Side-chain replacements in an antibody Fv modelled against a Bacteroidota arsenate reductase

The antibody Fv covered a largely helical surface of arsenate reductase (glutaredoxin) from Bacteroidota, where acidic side chains lay among hydrophobic patches and stretches of accessible loop backbone. All structures, and all gains, losses and unchanged outcomes described here, were computed rather than measured.

Target sequence: MVKIYHNNKCGKSRTALKELTAAGLEVEVIEYLKTPLDSTQLEILVTELGITPYDLIRRGEKIFKELYKSSDPDKVDWLQAMVNHPILIERPIIQKKGLAVIGRSLESLQKIIAY

Starting Fv sequences: VH: QVQLQESGPGLVAPSQSLSITCTVSGFSLTNYIVNWVRQPPGKGLEWLGMIALTGRTAYNSALKSRLSISKDNSKSQVFLKMNSLHTDDTARYYCARDRIRSFHYWGQGTTVTVSS VL: DIVLTQSPASLSASVGETVTITCRASGNIFFFLAWYQQKQGKSPQLLVYYASKLADGVPSRFSGSGSGTQYSLKINSLQPDDFGSYYCQHNDGGYTFGGGTKLEIK

The predicted pose of the binder on its target:
Amino acid sequence: MVKIYHNNKCGKSRTALKELTAAGLEVEVIEYLKTPLDSTQLEILVTELGITPYDLIRRGEKIFKELYKSSDPDKVDWLQAMVNHPILIERPIIQKKGLAVIGRSLESLQKIIAY
Amino acid sequence: QVQLQESGPGLVAPSQSLSITCTVSGFSLTNYIVNWVRQPPGKGLEWLGMIALTGRTAYNSALKSRLSISKDNSKSQVFLKMNSLHTDDTARYYCARDRIRSFHYWGQGTTVTVSS
Amino acid sequence: DIVLTQSPASLSASVGETVTITCRASGNIFFFLAWYQQKQGKSPQLLVYYASKLADGVPSRFSGSGSGTQYSLKINSLQPDDFGSYYCQHNDGGYTFGGGTKLEIK
Repeated sequence: MVKIYHNNKCGKSRTALKELTAAGLEVEVIEYLKTPLDSTQLEILVTELGITPYDLIRRGEKIFKELYKSSDPDKVDWLQAMVNHPILIERPIIQKKGLAVIGRSLESLQKIIAY
Repeated sequence: QVQLQESGPGLVAPSQSLSITCTVSGFSLTNYIVNWVRQPPGKGLEWLGMIALTGRTAYNSALKSRLSISKDNSKSQVFLKMNSLHTDDTARYYCARDRIRSFHYWGQGTTVTVSS
Repeated sequence: DIVLTQSPASLSASVGETVTITCRASGNIFFFLAWYQQKQGKSPQLLVYYASKLADGVPSRFSGSGSGTQYSLKINSLQPDDFGSYYCQHNDGGYTFGGGTKLEIK
């Protein structure tokens, strides 16, 4: 059983879902833009990804530039920023047995499939 | 500029409680996990527990009944409390910042001796 | 719970030699292994994370490798500063350290 935090409008998210299914994995699809994540769920994800919350932020988003571009990254609660603005969350996130990856490369997909 | 520094009591009597403070600088506790590790004299490293970004904790299962970890994000402090001390709890106690499932920054540690 | 067994427990070697320290896990740990160096009286310092990635500032004569249940730290061309204790560490919901390897000058 793997979970994919999915955005169907994202080509890499669709590719990742296809590859997981083709590998014979049982996949649960979580559309995080429609069913928002709370701060505990996001904390677990960044922990399993092995990154900081800031590393998960899509900094090219309009909302990031409007609210945070002049902010000191060390003073912002980035988990809460992603709770408030789910479009900021990098995708797809693939979660399996306490490990997570950002499924945007062949290497990351192969890693999580083999795990 | 990332620093962690432990401050503790030095000497504590058996059956009493231990309290150690880890003061951090150069990063926010809302963005990093902090771990506690101890090392008895002449022995290896033993993980005690951690406190995560939201305040969620996890503990070494062998010690869980005696441990409590908390933090104050605004003061940049993490607190370790251990109850019901024995002489076997004599050790150097460290706090360490977690990233990429490994501890990149450690404090210098503080020695706690449990003795009558 | 995963148990890490380091070998050897102690090792004597001369400056310029190459040594290998091993860490065996009781189950597959999927590259979630770190290596630390600890010099006498000092805090541990990270050498390797994710089994094979060098931490910043670590000389390239250190290397980590392995997969599954078997992992190794290799130190090429030992320098005087390399003598001390080495620990492997695994994380999978919690942290476990190996028992340590003491590297001494021959």

Residues were numbered sequentially along each chain, without an antibody numbering scheme. In the starting model, VH CDR-H2 gathered around target Glu43, CDR-H1 lay against target Thr52, and CDR-H3 reached target Glu48, Gly50 and Asp55. VL met target Leu99, Lys111 and Tyr115. Each design was made from, and compared with, the best design so far, termed the incumbent.

1. Note on VH A52L: predicted binding went up. This CDR-H2 position rested against target Glu43 both as alanine and as leucine. The larger side chain may have filled the space beside the target helix more fully, but no new contact accounted for the gain. The replacement was carried forward.

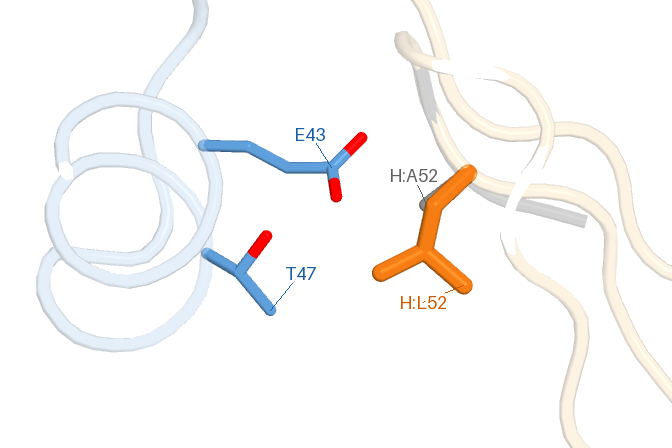
VH A52L beside target Glu43 and Thr47, with the old side chain in gray, the new one in orange and target residues in blue. Only one of the repeated predictions is pictured each time, with dashes for its possible hydrogen bonds; only those that persist from model to model count as bonds in the text.

2. As a variant of the incumbent, VH G26S was predicted to bind about equally well. Glycine at this CDR-H1 position only grazed target Asp74, as did serine, so the added hydroxyl was probably too peripheral to matter. The incumbent was retained.

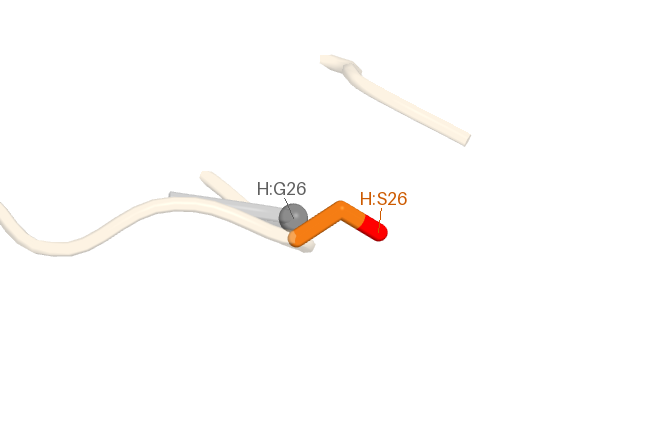
VH G26S, with no target residue near enough to be drawn.

3. The VH Y32M + VH L53T + VL F32L variant, set against the incumbent, was a far weaker binder in the prediction. Beforehand, VH Tyr32 had rested on target Thr52 and VL Phe32 on target Leu99. VH Leu53 had packed against target Glu43, Pro53 and Leu79 while its backbone hydrogen-bonded to that glutamate. The variant could not be placed reliably on the target. Loss of aromatic and aliphatic surface was a plausible cause, although no single replacement could be blamed. None was kept.

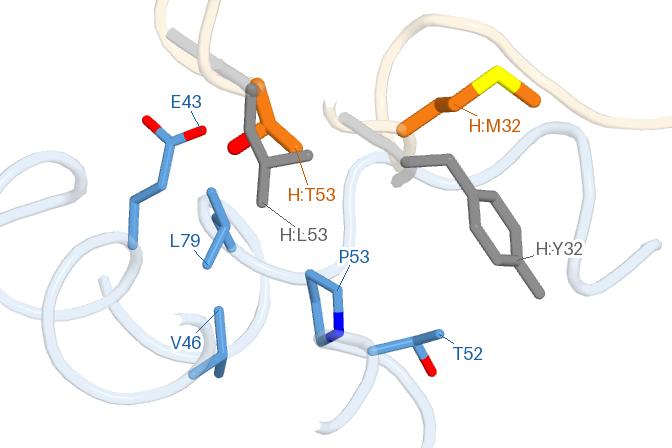
VH L53T and VH Y32M with target Glu43, Val46, Thr52, Pro53 and Leu79.

4. Note on VH N31I: predicted binding fell sharply. VH Asn31, in CDR-H1, had formed a hydrogen bond to the backbone of target Val76, which an isoleucine side chain cannot do. The variant gave no dependable model of the complex, so the role of that bond remained an inference. Asparagine was retained.

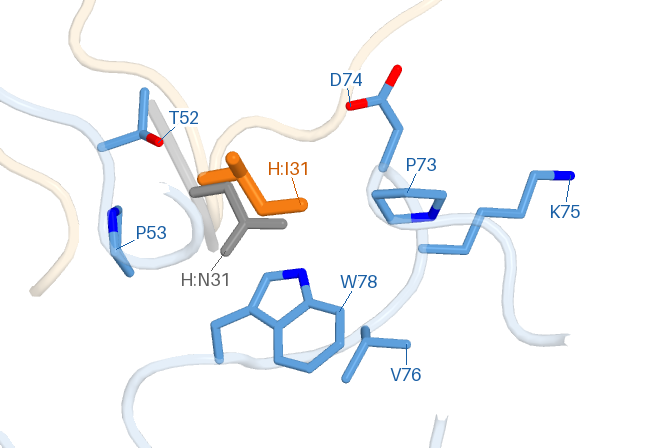
VH N31I among target Thr52, Pro53, Pro73 to Val76, and Trp78.

5. As a variant of the incumbent, VH N31D was computed to be a far weaker binder, and its bound position was likewise uncertain. Aspartate is close to asparagine in shape but exchanges the amide hydrogen-bond donor for a negative charge. It may therefore have lost the bond to the target Val76 backbone while being repelled by target Asp74 and Asp77. Together with the isoleucine result, this suggested a need for the neutral amide, which stayed.

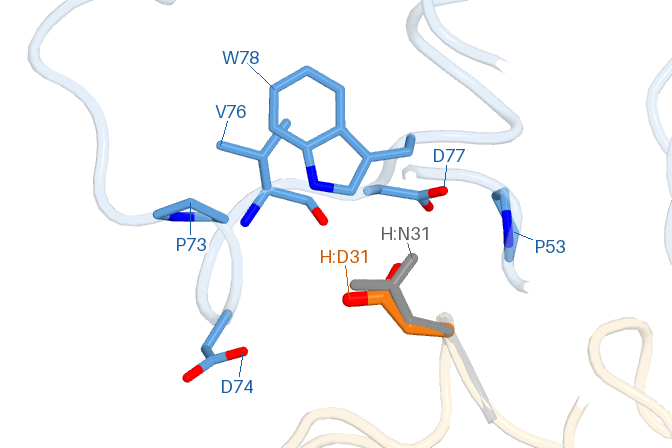
VH N31D laid onto the earlier design's pose, with target Pro53, Pro73, Asp74, Val76, Asp77 and Trp78.

6. The VH T54L variant, set against the incumbent, was predicted to be a far stronger binder. Threonine at this CDR-H2 position had packed against target Ser39 and Glu43, hydrogen-bonding to the latter through both side chain and backbone. Leucine gave up the side-chain bond, kept the other contacts and also reached target Leu79. The new hydrophobic contact apparently outweighed both that bond and the loss of packing between VH Thr30 and target Asp77. This design became the incumbent.

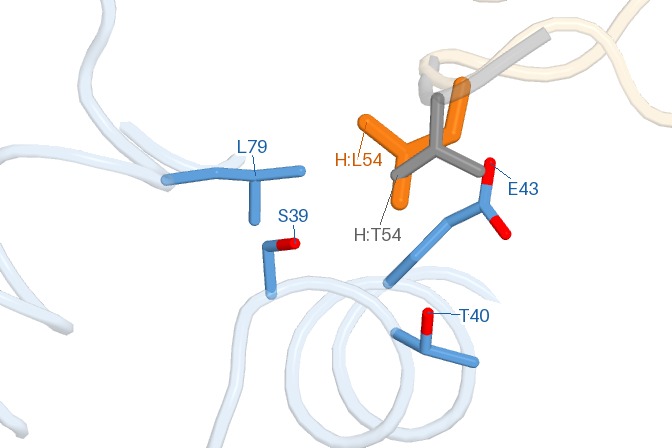
VH T54L with target Ser39, Thr40, Glu43 and Leu79.

7. Note on VL F30Y: predicted binding stayed put. Either aromatic ring at this CDR-L1 position lay against target Tyr115, and the added hydroxyl found no evident partner. The replacement was not adopted from this design.

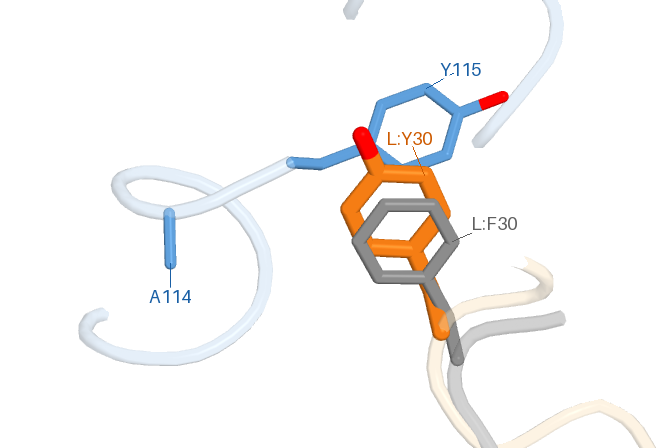
VL F30Y beside target Ala114 and Tyr115.

8. As a variant of the incumbent, VH R101H was modelled as a weaker binder. Histidine preserved the hydrogen bond from this CDR-H3 position to the backbone of target Glu48 and added packing against target Gly50, while VH Ile33 settled onto target Thr47. However, VH Asn31 lost its bond to target Val76, and VH Arg99 its packing against target Thr52. The shorter side chain may have shifted the loops at the expense of more valuable contacts. Arginine was retained.

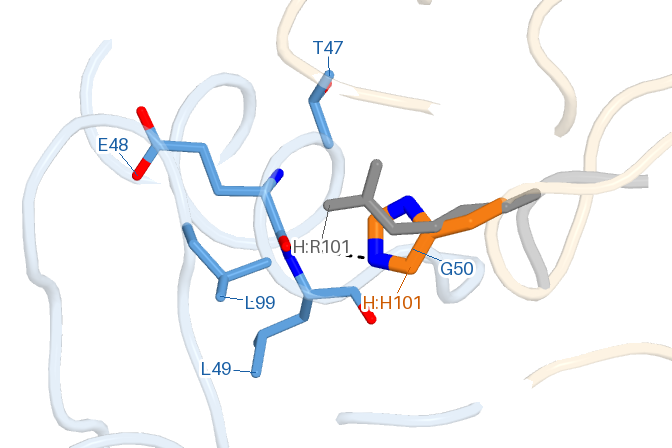
VH R101H with target Thr47 to Gly50 and Leu99.

9. The VH G26Q variant, set against the incumbent, was a roughly equivalent binder in the prediction. Despite its length, glutamine made only the glancing contact with target Asp74 seen for glycine and serine, again suggesting a position at the margin of the interface. Glycine stayed.

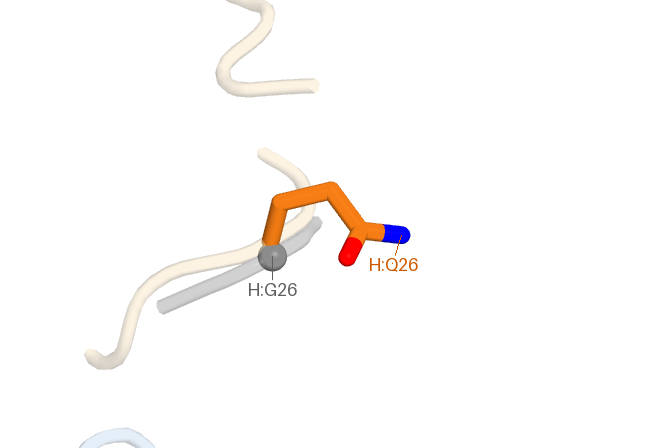
VH G26Q, with no target residue within drawing range.

10. Note on VH T30I + VH I100R + VL F30Y: predicted binding went up. In CDR-H1, VH Thr30 had only brushed target Pro53, Val76 and Asp77, whereas isoleucine packed against the aspartate. In CDR-H3, VH Arg100 kept the main-chain hydrogen bond that isoleucine had made with the target Gly50 backbone. VL Tyr30 remained on target Tyr115, while VL Tyr50 lost its hydrogen bond and packing with target Lys111. Closer CDR-H1 packing or added positive charge near an acidic surface could have helped, but these effects were not separated. All three replacements were carried forward.

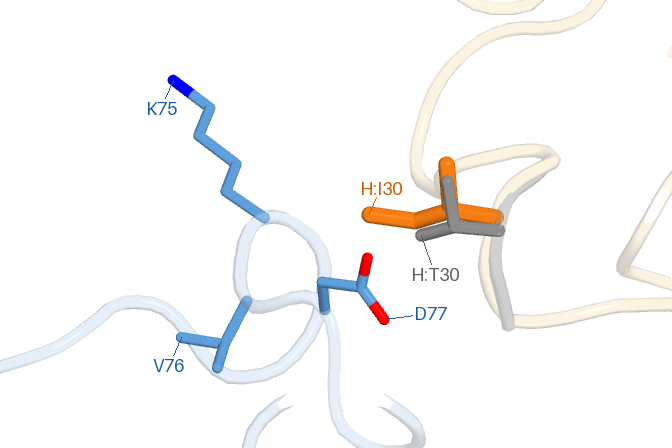
VH T30I beside target Lys75, Val76 and Asp77.

11. As a variant of the incumbent, VH I30Y + VH L52K + VH L54K was predicted to bind far more weakly. VH Tyr30 still lay against target Asp77, and VH Lys52, like leucine, scarcely met target Glu43. VH Lys54 kept the packing with target Ser39, Glu43 and Leu79 and gained a hydrogen bond to the serine, but lost its backbone bond to the glutamate. Neither lysine formed a salt bridge. A charge beside target Leu79 may have been costly, though no replacement was tested alone. The incumbent stood.

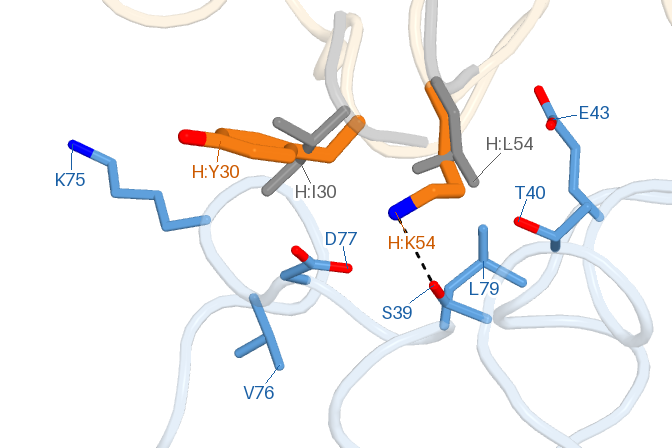
VH L54K and VH I30Y with target Ser39, Thr40, Glu43, Lys75 to Asp77, and Leu79.

12. The VH D98A variant, set against the incumbent, was computed to be a weaker binder. Neither residue at this CDR-H3 position made a persistent contact with the target. Even so, VH Asn31 lost a hydrogen bond to the target Trp78 backbone and VH Leu53 lost its packing against target Glu43, while VL Asp92 gained a hydrogen bond to target Tyr115. The aspartate may have acted indirectly by supporting the arrangement of the loops, and it was retained.

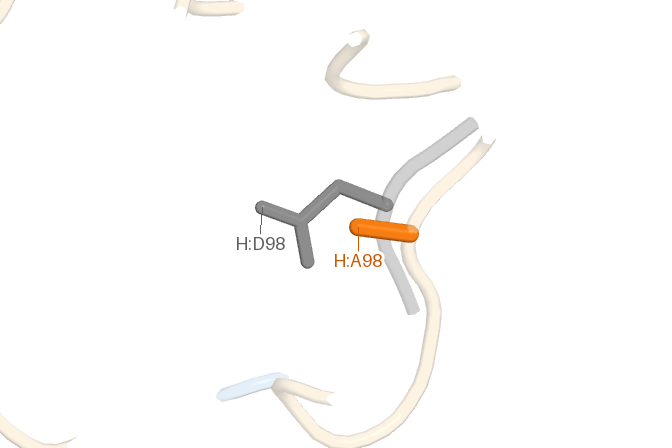
VH D98A, with no target residue close enough to appear.

13. Note on VH I33F: predicted binding went down. Isoleucine at this CDR-H1 position had only skimmed target Thr47, whereas phenylalanine packed against it. The added contact did not explain the decline, although a rigid ring might have hindered seating against the helix. Isoleucine was kept.

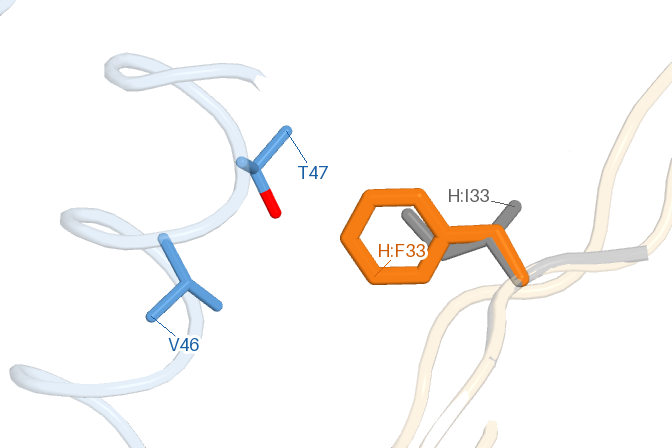
VH I33F beside target Val46 and Thr47.

14. As a variant of the incumbent, VL Y30F was expected to be an equally effective binder. The reversion removed the hydroxyl and preserved ring packing against target Tyr115. This agreed with design 7 and suggested that the gain in design 10 arose from one or both VH replacements. Tyrosine remained in the incumbent.

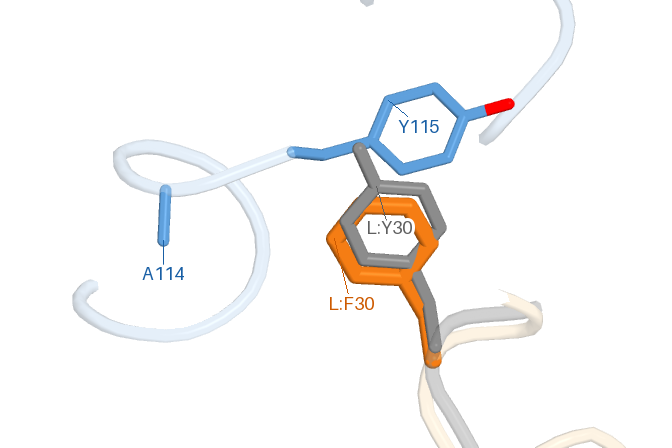
VL Y30F beside target Ala114 and Tyr115.

15. The VH S28T + VH G55P + VH R99F variant, set against the incumbent, was modelled as a far weaker binder. In CDR-H1, VH Thr28 turned a marginal contact with target Asp74 into packing and a hydrogen bond to its backbone. In CDR-H2, VH Pro55 lost glycine's faint contact with target Glu43. In CDR-H3, VH Phe99 stayed on target Thr52 but forfeited the salt bridge to target Asp55. Elsewhere, VH Leu54 gained packing with target Thr40 and VH Arg101 a hydrogen bond to the target Gly98 backbone, while VH Asn31 lost its bond to target Trp78. The missing salt bridge and a loop constrained by proline were both plausible causes and could not be told apart. None of the replacements was kept.

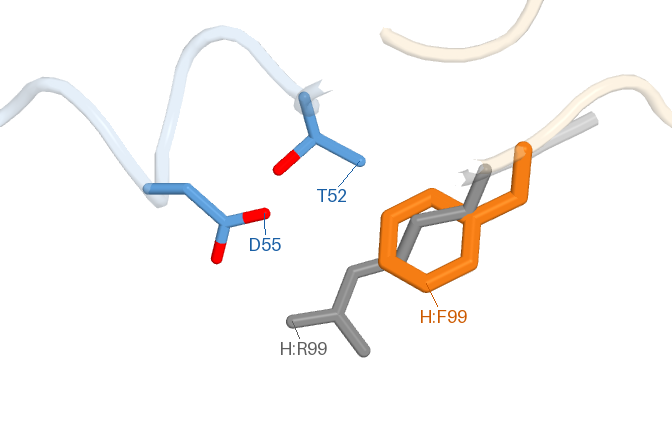
VH R99F with target Thr52 and Asp55.

16. Note on VH L52R: predicted binding was essentially unchanged. Leucine by now made only light contact with target Glu43, and arginine brushed that residue and target Thr47 without forming a salt bridge. Size may thus have mattered more than hydrophobicity in the earlier gain over alanine. Tolerance of arginine also made positive charge here a less likely cause of the decline in design 11. Leucine stayed.

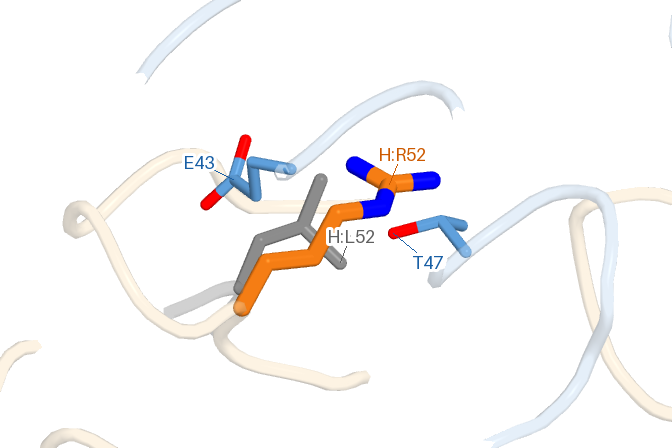
VH L52R beside target Glu43 and Thr47.

17. As a variant of the incumbent, VH I33Y was predicted to be a far weaker binder. Where isoleucine had hardly reached target Thr47, tyrosine packed against it and hydrogen-bonded to both its backbone and its side chain. These contacts did not account for the loss. As with phenylalanine, the ring may have been too bulky, and burying a hydroxyl may have added to the cost. The incumbent was retained.

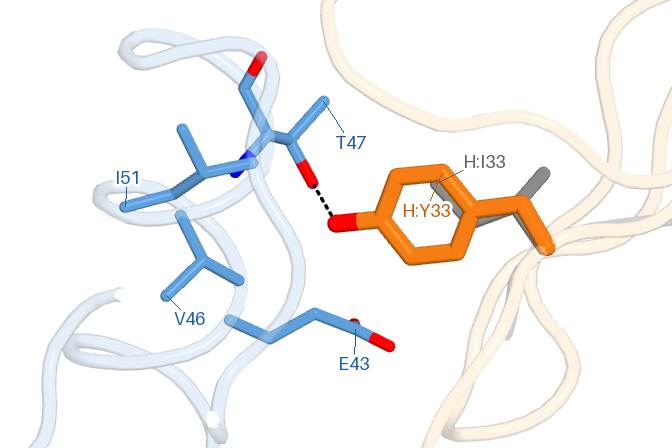
VH I33Y with target Glu43, Val46, Thr47 and Ile51.

The best design overall was design 10, which carried VH T30I + VH A52L + VH T54L + VH I100R + VL F30Y. It was predicted to bind far more strongly than the starting Fv, and its interface was modelled with confidence.

Final Fv sequences: VH: QVQLQESGPGLVAPSQSLSITCTVSGFSLINYIVNWVRQPPGKGLEWLGMILLLGRTAYNSALKSRLSISKDNSKSQVFLKMNSLHTDDTARYYCARDRRRSFHYWGQGTTVTVSS VL: DIVLTQSPASLSASVGETVTITCRASGNIYFFLAWYQQKQGKSPQLLVYYASKLADGVPSRFSGSGSGTQYSLKINSLQPDDFGSYYCQHNDGGYTFGGGTKLEIK

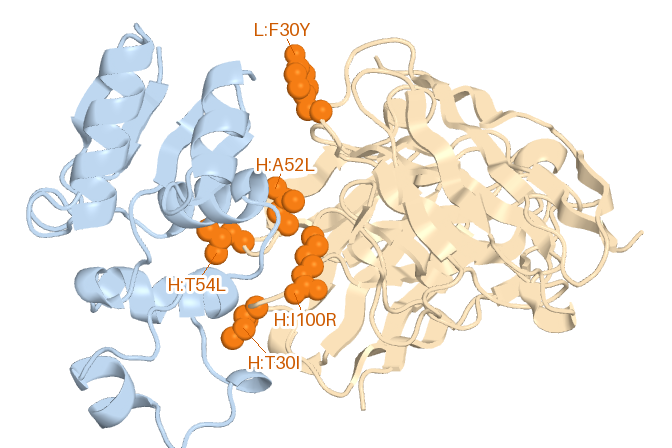
The whole final complex, with the target in pale blue, the Fv in pale orange and side chains that differ from the start as orange spheres.

The predictions favored a CDR-H2 that combined hydrophobic packing with polar contacts to target Glu43. Leucines at VH 53 and 54 reached target Leu79 while their backbones bonded to the glutamate, with which VH Arg56 formed a salt bridge. Leucine at VH 54 gave the largest isolated gain, and VH 52 accepted leucine or arginine. In CDR-H1, the preference was for a neutral amide at VH 31 facing the backbone of target Val76 and Trp78, and for isoleucine over an aromatic ring at VH 33. VH Ile30 and Tyr32 supplied packing against target Asp77 and Thr52, though neither was varied alone.

In CDR-H3, the favored design paired VH Arg99 with target Asp55, the VH 100 main chain with target Gly50, and VH Arg101 with the target Glu48 backbone, with VH Asp98 as a probable indirect support. VL Phe32 covered target Leu99, and either phenylalanine or tyrosine served at VL 30 against target Tyr115. The predictions argued against isoleucine or aspartate at VH 31, aromatic bulk at VH 33, alanine at VH 98 and histidine at VH 101. From combined replacements only, they also cautioned against threonine at VH 53, lysine at VH 54, proline at VH 55 and loss of the VH 99 salt bridge. Added contacts alone were a poor guide, since several designs gained them while losing predicted affinity.